# Reshaping a minibinder against a bacterial response regulator

Our target is a bacterial response regulator, possibly just one domain of it.

Target sequence: MKPVILVIDDQKDERKLVRLLLRQYDCELVEASGAREGLEAARKRSPRLILIDHNMPGMSGYDAVFEMRQDALLRNTPVIMLTSRKFDPGFKEYMGMQGVSFLAKPVQAGTLVSTLTGLIGPLAKARPAGAPPAVPAAG

Starting binder sequence: MAKAKKKYSKAERKAIAKEFKKKMKKIVKKVPKEKKKEARRAVYREIAKMGGVFPPSEAKEIVKDIFGDQ

A model of the two together, with the target as the first chain:
């Protein structure tokens, strides 16, 4: 059964980037455009892991995690917070105590996959017969 | 911090934050400039010991107020 991964970000291009970075892996990517939509999707889909932007209109990613930890279904779901700002080490530690790992934007494939693997185990490749060819120069 | 046992009203959180900030401001005033980052970490750890009283946005504001980061 392929894992469900939820990405919560109000920016469509940011969600597209995550989709492209994970396309080679056998996982189902569920997208949400804000914290409330994301919380609802998380309750319905029981994702193995959540990627969340810290800076969203209405409810911040930080406060969304706080809400998740109030919900028995989401209390232990690993969270990766995506952010473009430098982390206050004290706040990073504080959020880490709530099960949050941080990744800097722009998100890169190597760091995303290694962090995911550390949290939920290795992801299976999307093509069972072997790795797809590299993106051809012709297109 | 992973589990919140008790939900605090906004008024309760304000009262807890007021007393906490008062205590921490006295301690932080004595902290040398080069130790301020370490002190910030310690203040966050003290907030965490309260067991999920404050949403993280409120925790950030409490710490900013204590250290005068406005």

Every structure and every verdict on binding here is predicted by computer, and none has been measured.

## 1. Position 52

We begin with glutamine in place of Gly52, in the loop between the binder's second and third helices, and the calculation favors it. Glycine, having no side chain, only grazes the target's Phe66. Glutamine rests against that ring, which probably explains the gain. We keep the edit, and this design becomes the parent sequence, the best so far, on which we build.

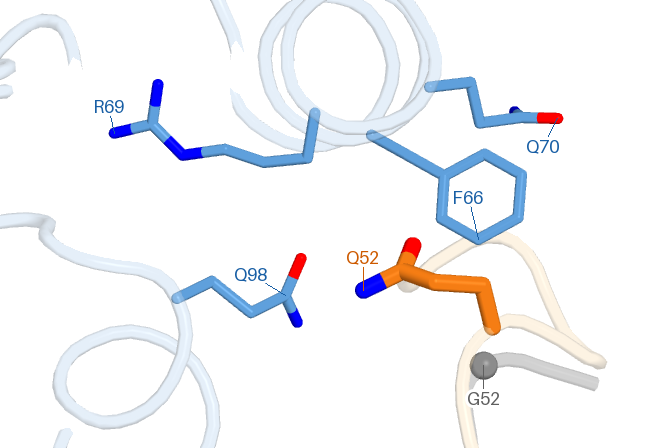
Glutamine (orange) in place of Gly52 (gray), with the target's Phe66, Arg69, Gln70 and Gln98 in blue. Throughout, dashed lines are the polar contacts of just the one model drawn; the text counts only contacts that most of the models share.

## 2. Positions 48 and 53

Next come isoleucine in place of Ala48, in the second helix, and leucine in place of Val53, in the loop. The pair is strongly disfavored. Isoleucine meets the target's Tyr94 and Met97 just as alanine does, position 53 still only brushes target Phe66, and the binder's Pro56 even gains contact with Tyr94. The contacts do not explain the drop, though crowding at 48 is a possibility.

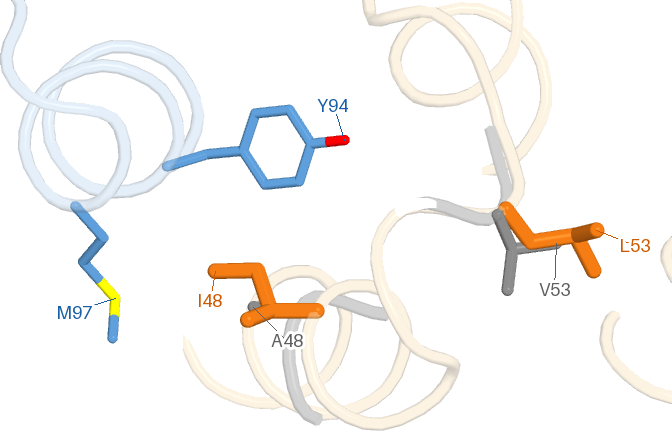
Isoleucine in place of Ala48 and leucine in place of Val53, with target Tyr94 and Met97.

## 3. Positions 47 and 56

With valine in place of Ile47 and isoleucine in place of Pro56, the design is heavily disfavored, and the calculation cannot place it reliably. In the parent sequence, Ile47 leans from the second helix onto target Tyr94. Pro56, opening the third helix, nestles among the target's Tyr62, Asp63, Phe66, Phe91 and Met95. Losing that compact ring is the likelier cause, but we cannot separate the edits.

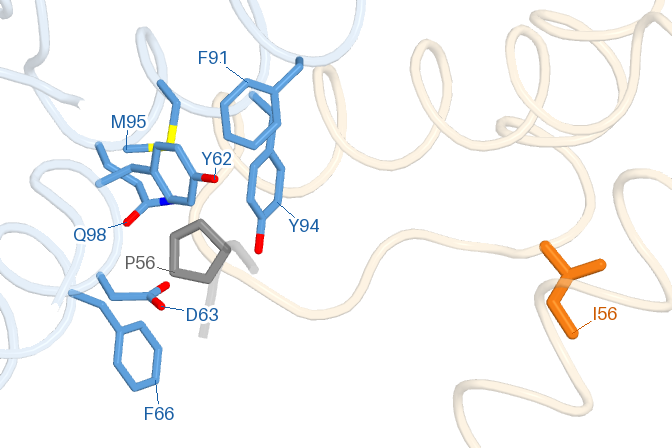
Isoleucine in place of Pro56, laid onto the earlier design's pose, with target residues including Tyr62, Phe66, Phe91 and Met95.

## 4. Positions 55 and 59

Now take tyrosine in place of Pro55, in the loop, and isoleucine in place of Ala59, in the third helix. This step is favored by the calculation. Where proline touches only the target's Phe66, tyrosine also covers Asp63 and Glu67 and hydrogen-bonds to the latter. Isoleucine, like alanine, sits against target Tyr94.

The neighbors adjust too. The binder's Tyr44 and Gln52 gain hydrogen bonds to the target's Asp88 and Gln98 respectively, while its Ile47 slips off Tyr94 and Gln52 off Phe66. Both edits join the parent sequence.

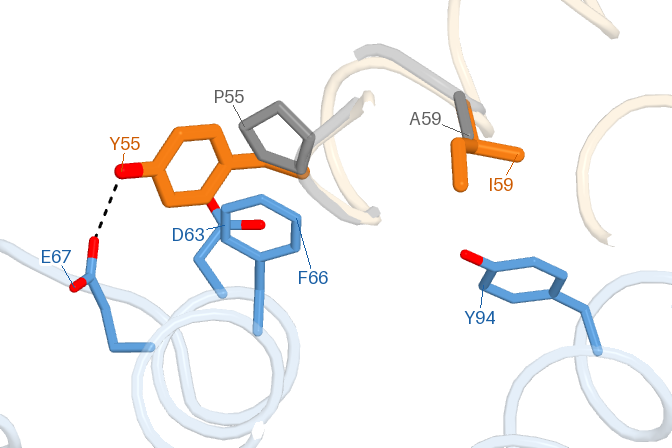
Tyrosine in place of Pro55 and isoleucine in place of Ala59, with target Asp63, Phe66, Glu67 and Tyr94.

## 5. Positions 40 and 44

In the second helix, we try glutamine in place of Arg40 and threonine in place of Tyr44. The calculation strongly disfavors them and finds no trustworthy arrangement for the complex. Arg40 hardly reaches the target's Asp88, whereas Tyr44 hydrogen-bonds to it and lies across the target's Gly90, Phe91 and Tyr94. Threonine is presumably too short for that job, although the other edit may contribute.

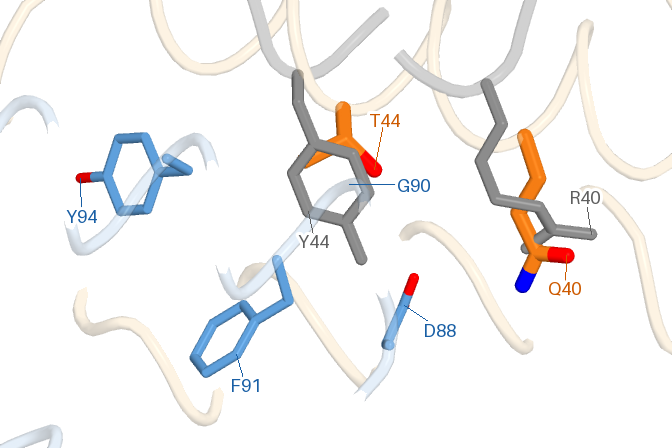
Threonine in place of Tyr44 and glutamine in place of Arg40, with target Asp88, Gly90, Phe91 and Tyr94.

## 6. Positions 52 and 57

What about phenylalanine in place of Gln52, in the loop, with leucine in place of Ser57, in the third helix? These are sharply disfavored, and the binder's placement becomes uncertain. In the parent sequence, Gln52 hydrogen-bonds to target Gln98, and Ser57 holds target Asp63 through backbone and side-chain hydrogen bonds. Hydrocarbon side chains cannot make such bonds, so either edit could be responsible.

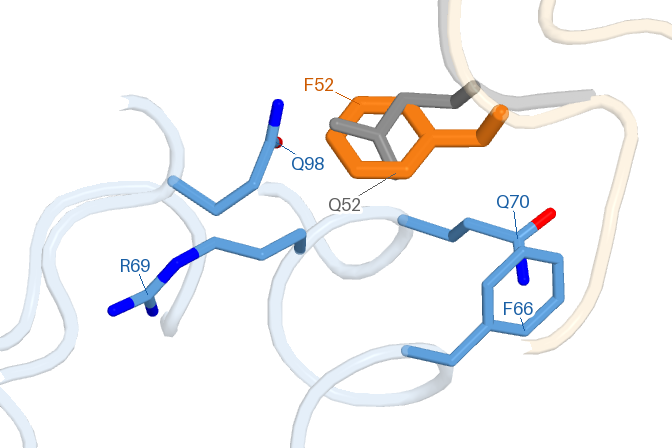
Phenylalanine in place of Gln52, with target Phe66, Arg69, Gln70 and Gln98.

## 7. Positions 5 and 45

Isoleucine in place of Lys5, near the binder's amino terminus, comes with serine in place of Arg45, in the second helix. The result is disfavored. Isoleucine finds the target's Arg75, and the binder's Lys60 picks up a hydrogen bond to target Tyr62. But serine gives up arginine's salt bridge to target Glu93 and finds no stable partner. That loss plausibly outweighs the gains.

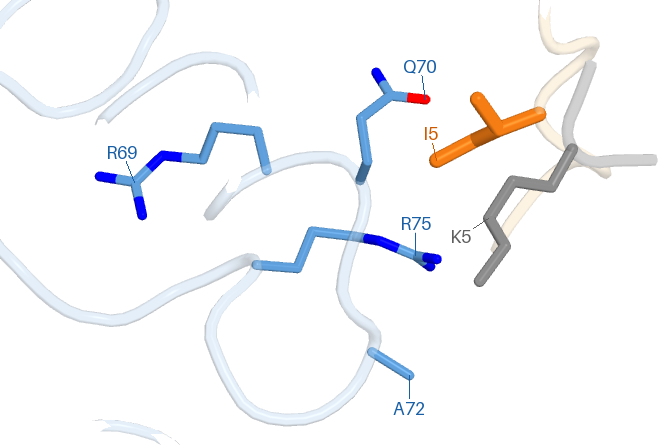
Isoleucine in place of Lys5, with target Arg69, Gln70, Ala72 and Arg75.

## 8. Position 54

A lone edit in the loop, tyrosine in place of Phe54, is disfavored by the calculation. Either ring only skims the target's Phe66 and Tyr94, and the binder's Gln52 regains contact with Phe66. So the added hydroxyl carries a cost that the interface contacts leave unexplained.

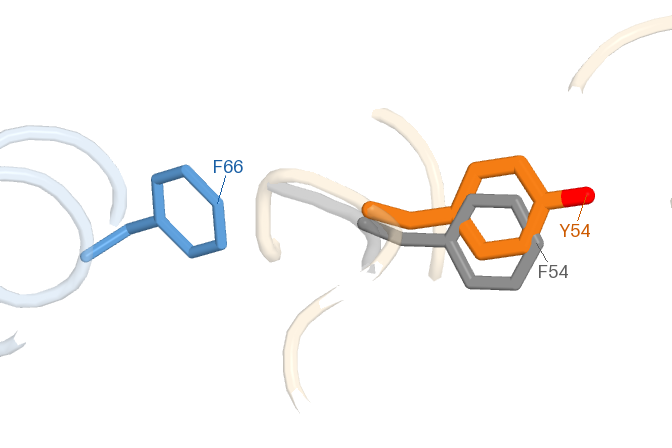
Tyrosine in place of Phe54, with target Phe66.

## 9. Position 57

Here we have aspartate in place of Ser57, early in the third helix, and the calculation disfavors it. The backbone hydrogen bond to target Asp63 survives, but the side chain now bonds to target Ser60 instead. Notice that this puts a negative charge right beside the negative Asp63. Repulsion is a reasonable explanation, since serine's neutral hydroxyl can donate a hydrogen bond to that same acid.

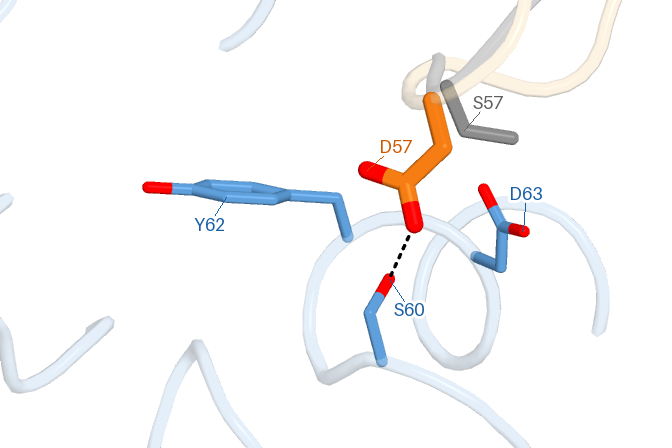
Aspartate in place of Ser57, with target Ser60, Tyr62 and Asp63.

## 10. Position 59

Further along that helix, valine in place of Ile59 comes out about level with the parent sequence. Both branched side chains rest on the target's Tyr94, and with valine the binder's Ile47 returns to that ring. Isoleucine's extra carbon seems dispensable, but with nothing gained, Ile59 stays.

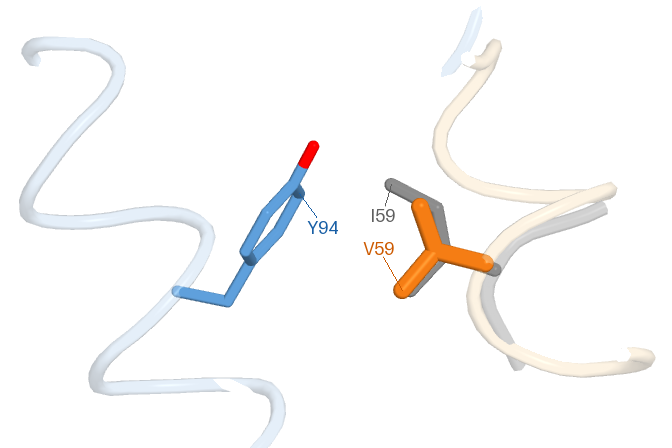
Valine in place of Ile59, with target Tyr94.

## 11. Positions 5 and 40

This step combines phenylalanine in place of Lys5 with glutamine in place of Arg40, and it is disfavored. Both sit on the fringe, before and after, with position 5 just grazing target Gln70 and position 40 target Asp88. Each edit removes a positive charge, which might matter near the site's acidic residues, but the contacts offer no clear cause.

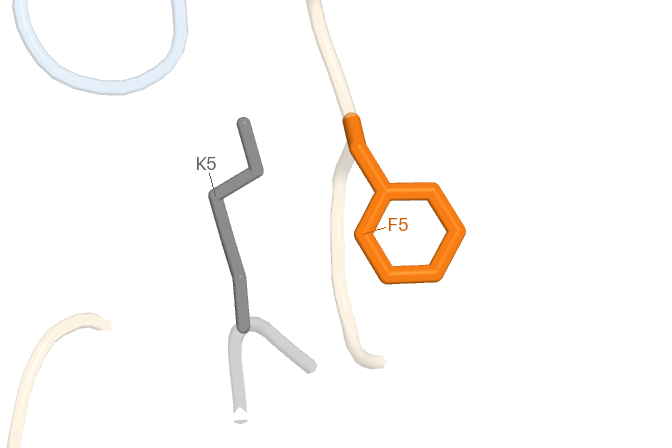
Phenylalanine in place of Lys5, with the old binder laid onto the new pose and no target residue near enough to draw.

## 12. Positions 44 and 48

Back in the second helix, consider phenylalanine in place of Tyr44 and valine in place of Ala48. The calculation disfavors this by a wide margin. Phenylalanine stays against the target's Asp88, Gly90 and Phe91, but loses the hydrogen bond to Asp88 and the contact with Tyr94. Valine keeps target Tyr94 and loses Met97. The missing hydroxyl may matter, and so may bulk at 48, as in step 2.

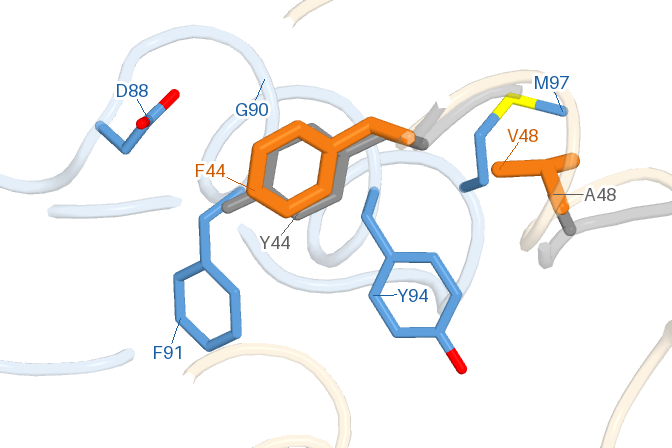
Phenylalanine in place of Tyr44 and valine in place of Ala48, with target Asp88, Gly90, Phe91, Tyr94 and Met97.

## 13. Positions 52 and 60

Methionine in place of Gln52, in the loop, and tryptophan in place of Lys60, in the third helix, are together disfavored. Methionine trades the hydrogen bond to target Gln98 for contact with Phe66. Tryptophan keeps lysine's contact with target Phe91 and spreads onto Arg85 and Phe87. Touching more of the target is evidently not enough. The lost bond or the large ring could be to blame.

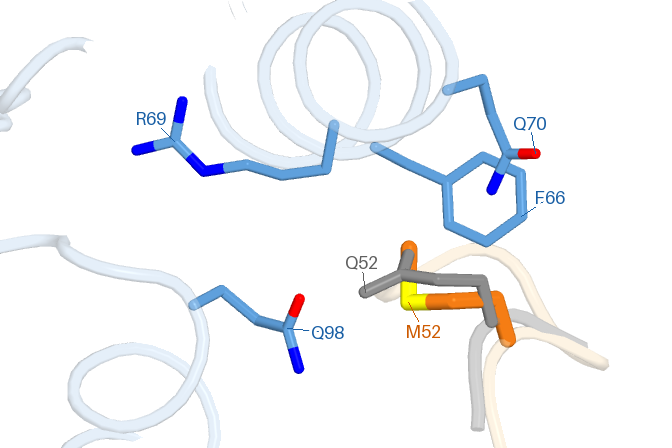
Methionine in place of Gln52, with target Phe66, Arg69, Gln70 and Gln98.

## 14. Position 44

Now we see leucine in place of Tyr44, by itself. It is strongly disfavored. Leucine holds on to the target's Gly90 only, letting go of Asp88, Phe91 and Tyr94. Because nothing else is edited, we can assign the loss to this position, which appears to need tyrosine's reach, flat ring and polar tip.

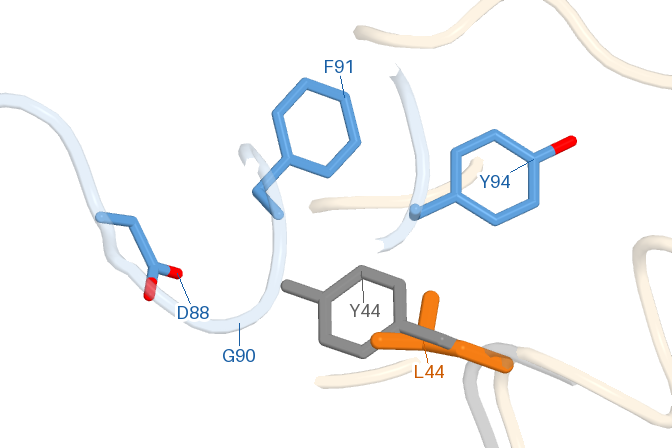
Leucine in place of Tyr44, with target Asp88, Gly90, Phe91 and Tyr94.

## 15. Positions 52 and 55

The loop receives glycine in place of Gln52 and serine in place of Tyr55, a combination the calculation heavily disfavors. The hydrogen bonds to the target's Gln98 and Glu67 vanish. Serine touches only target Phe66, which glycine scarcely reaches. These small residues probably leave the loop too little to grip with, though we cannot apportion the loss.

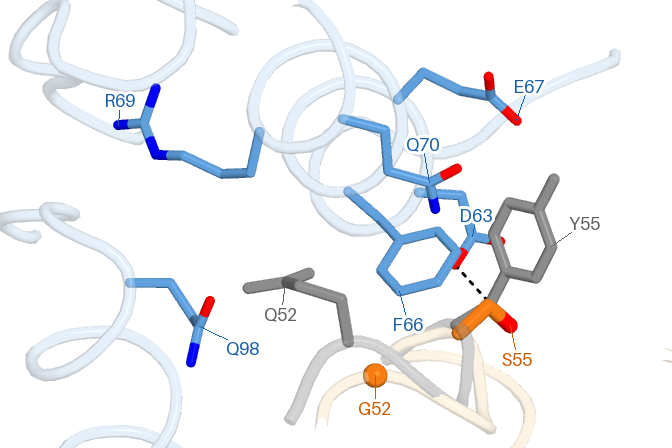
Serine in place of Tyr55 and glycine in place of Gln52, with target residues including Asp63, Phe66, Glu67 and Gln98.

## 16. Position 55

Suppose the only edit is leucine in place of Tyr55. That, too, is greatly disfavored. Leucine retains the target's Phe66 but loses Asp63 and Glu67, hydrogen bond included, and the return of the binder's Gln52 to Phe66 does not compensate. We can infer that tyrosine earns its place by spanning both the aromatic ring and its acidic neighbors.

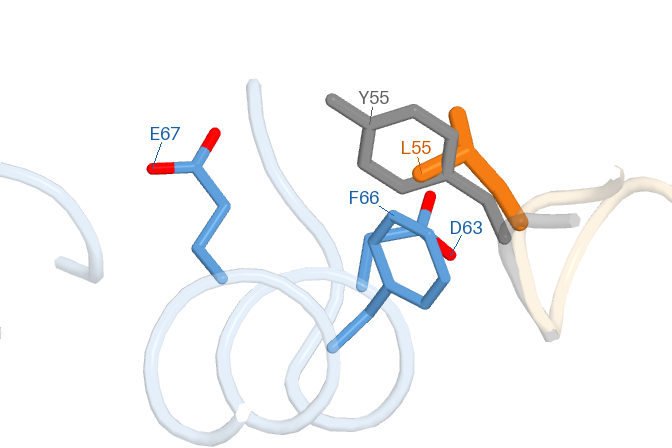
Leucine in place of Tyr55, with target Asp63, Phe66 and Glu67.

## 17. Position 44

With methionine in place of Tyr44, the calculation strongly disfavors the design. This flexible side chain reaches the target's Gly90, Phe91 and Tyr94, and the binder's Lys60 gains target Tyr62. What goes missing is target Asp88. Phenylalanine, leucine and methionine all lack the hydrogen bond to it, which suggests that nonpolar contact alone cannot replace this tyrosine.

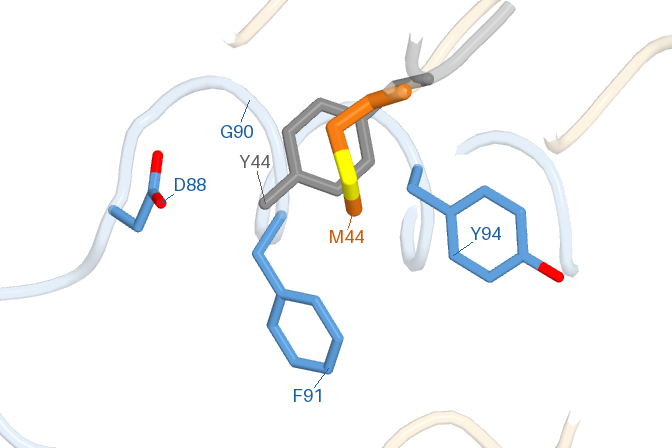
Methionine in place of Tyr44, with target Asp88, Gly90, Phe91 and Tyr94.

## 18. Positions 30 and 60

We turn to glutamate in place of Lys30, in the first helix, and leucine in place of Lys60, in the third. The calculation favors the pair. Position 30 has no lasting contact with the target either way. Leucine keeps target Phe91 and adds Tyr62, and a nonpolar side chain should suit those rings better than a charged one. That makes leucine the likelier contributor, though neither edit is tested alone. Both enter the parent sequence.

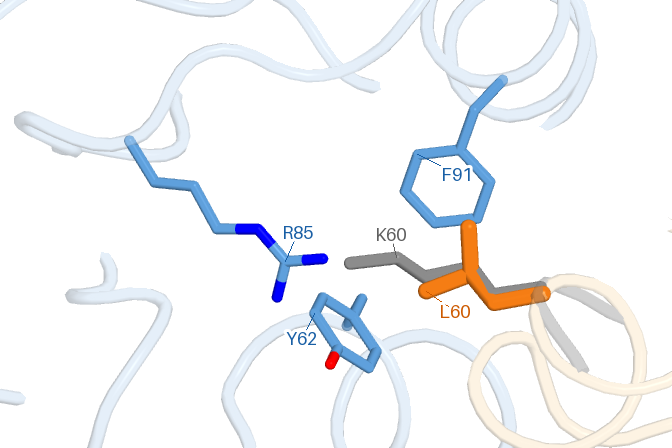
Leucine in place of Lys60, with target Tyr62, Arg85 and Phe91.

## 19. Positions 40 and 55

Lysine in place of Arg40, in the second helix, arrives with isoleucine in place of Tyr55, in the loop. This step is disfavored. Lysine forms a salt bridge with target Asp88, and the binder's Gln52 touches target Phe66 again. Isoleucine keeps the target's Asp63 and Phe66 but loses Glu67, as serine and leucine do. That loss may well outweigh the new bridge, and the parent sequence stands.

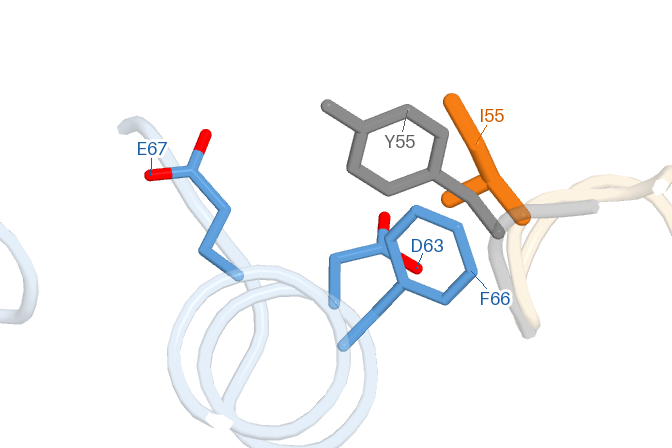
Isoleucine in place of Tyr55, with target Asp63, Phe66 and Glu67.

## What this target wants

The best design comes from step 18 and carries Glu30, Gln52, Tyr55, Ile59 and Leu60. The calculation strongly favors it over the start and models its interface with confidence.

Final binder sequence: MAKAKKKYSKAERKAIAKEFKKKMKKIVKEVPKEKKKEARRAVYREIAKMGQVFYPSEILEIVKDIFGDQ

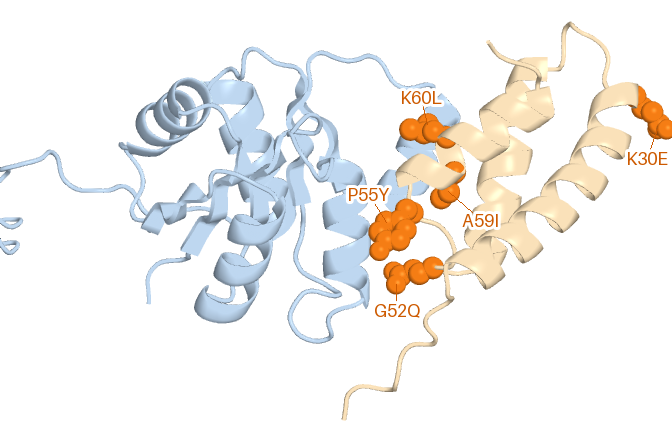
The whole final complex, with the target pale blue, the binder pale orange and side chains that differ from the start as orange spheres.

Most clearly, the predictions favor tyrosines at binder positions 44 and 55, each pairing aromatic contact with a hydrogen bond to an acid. Tyr44 lies on the target's Gly90, Phe91 and Tyr94 and bonds to Asp88. Tyr55 lies on the target's Phe66 and bonds to Glu67.

Around them, the predictions favor modest nonpolar side chains: alanine at 48 against target Tyr94 and Met97, proline at 56 among the target's aromatic rings, isoleucine or valine at 59 on Tyr94, and leucine at 60 against target Tyr62 and Phe91. Polar partners complete the modelled interface: glutamine at 52 for target Gln70 and Gln98, serine at 57 for target Asp63, and arginines at 41 and 45 for target Glu93. The cases for 45, 48, 56 and 60 rest on paired edits, and 41 is untested.

As for what to avoid, the predictions disfavor replacing either tyrosine, setting an acid at 57 beside target Asp63, and adding a hydroxyl to the binder's Phe54. More tentatively, they disfavor enlarging position 48 or trading the polar partners for greasy bulk.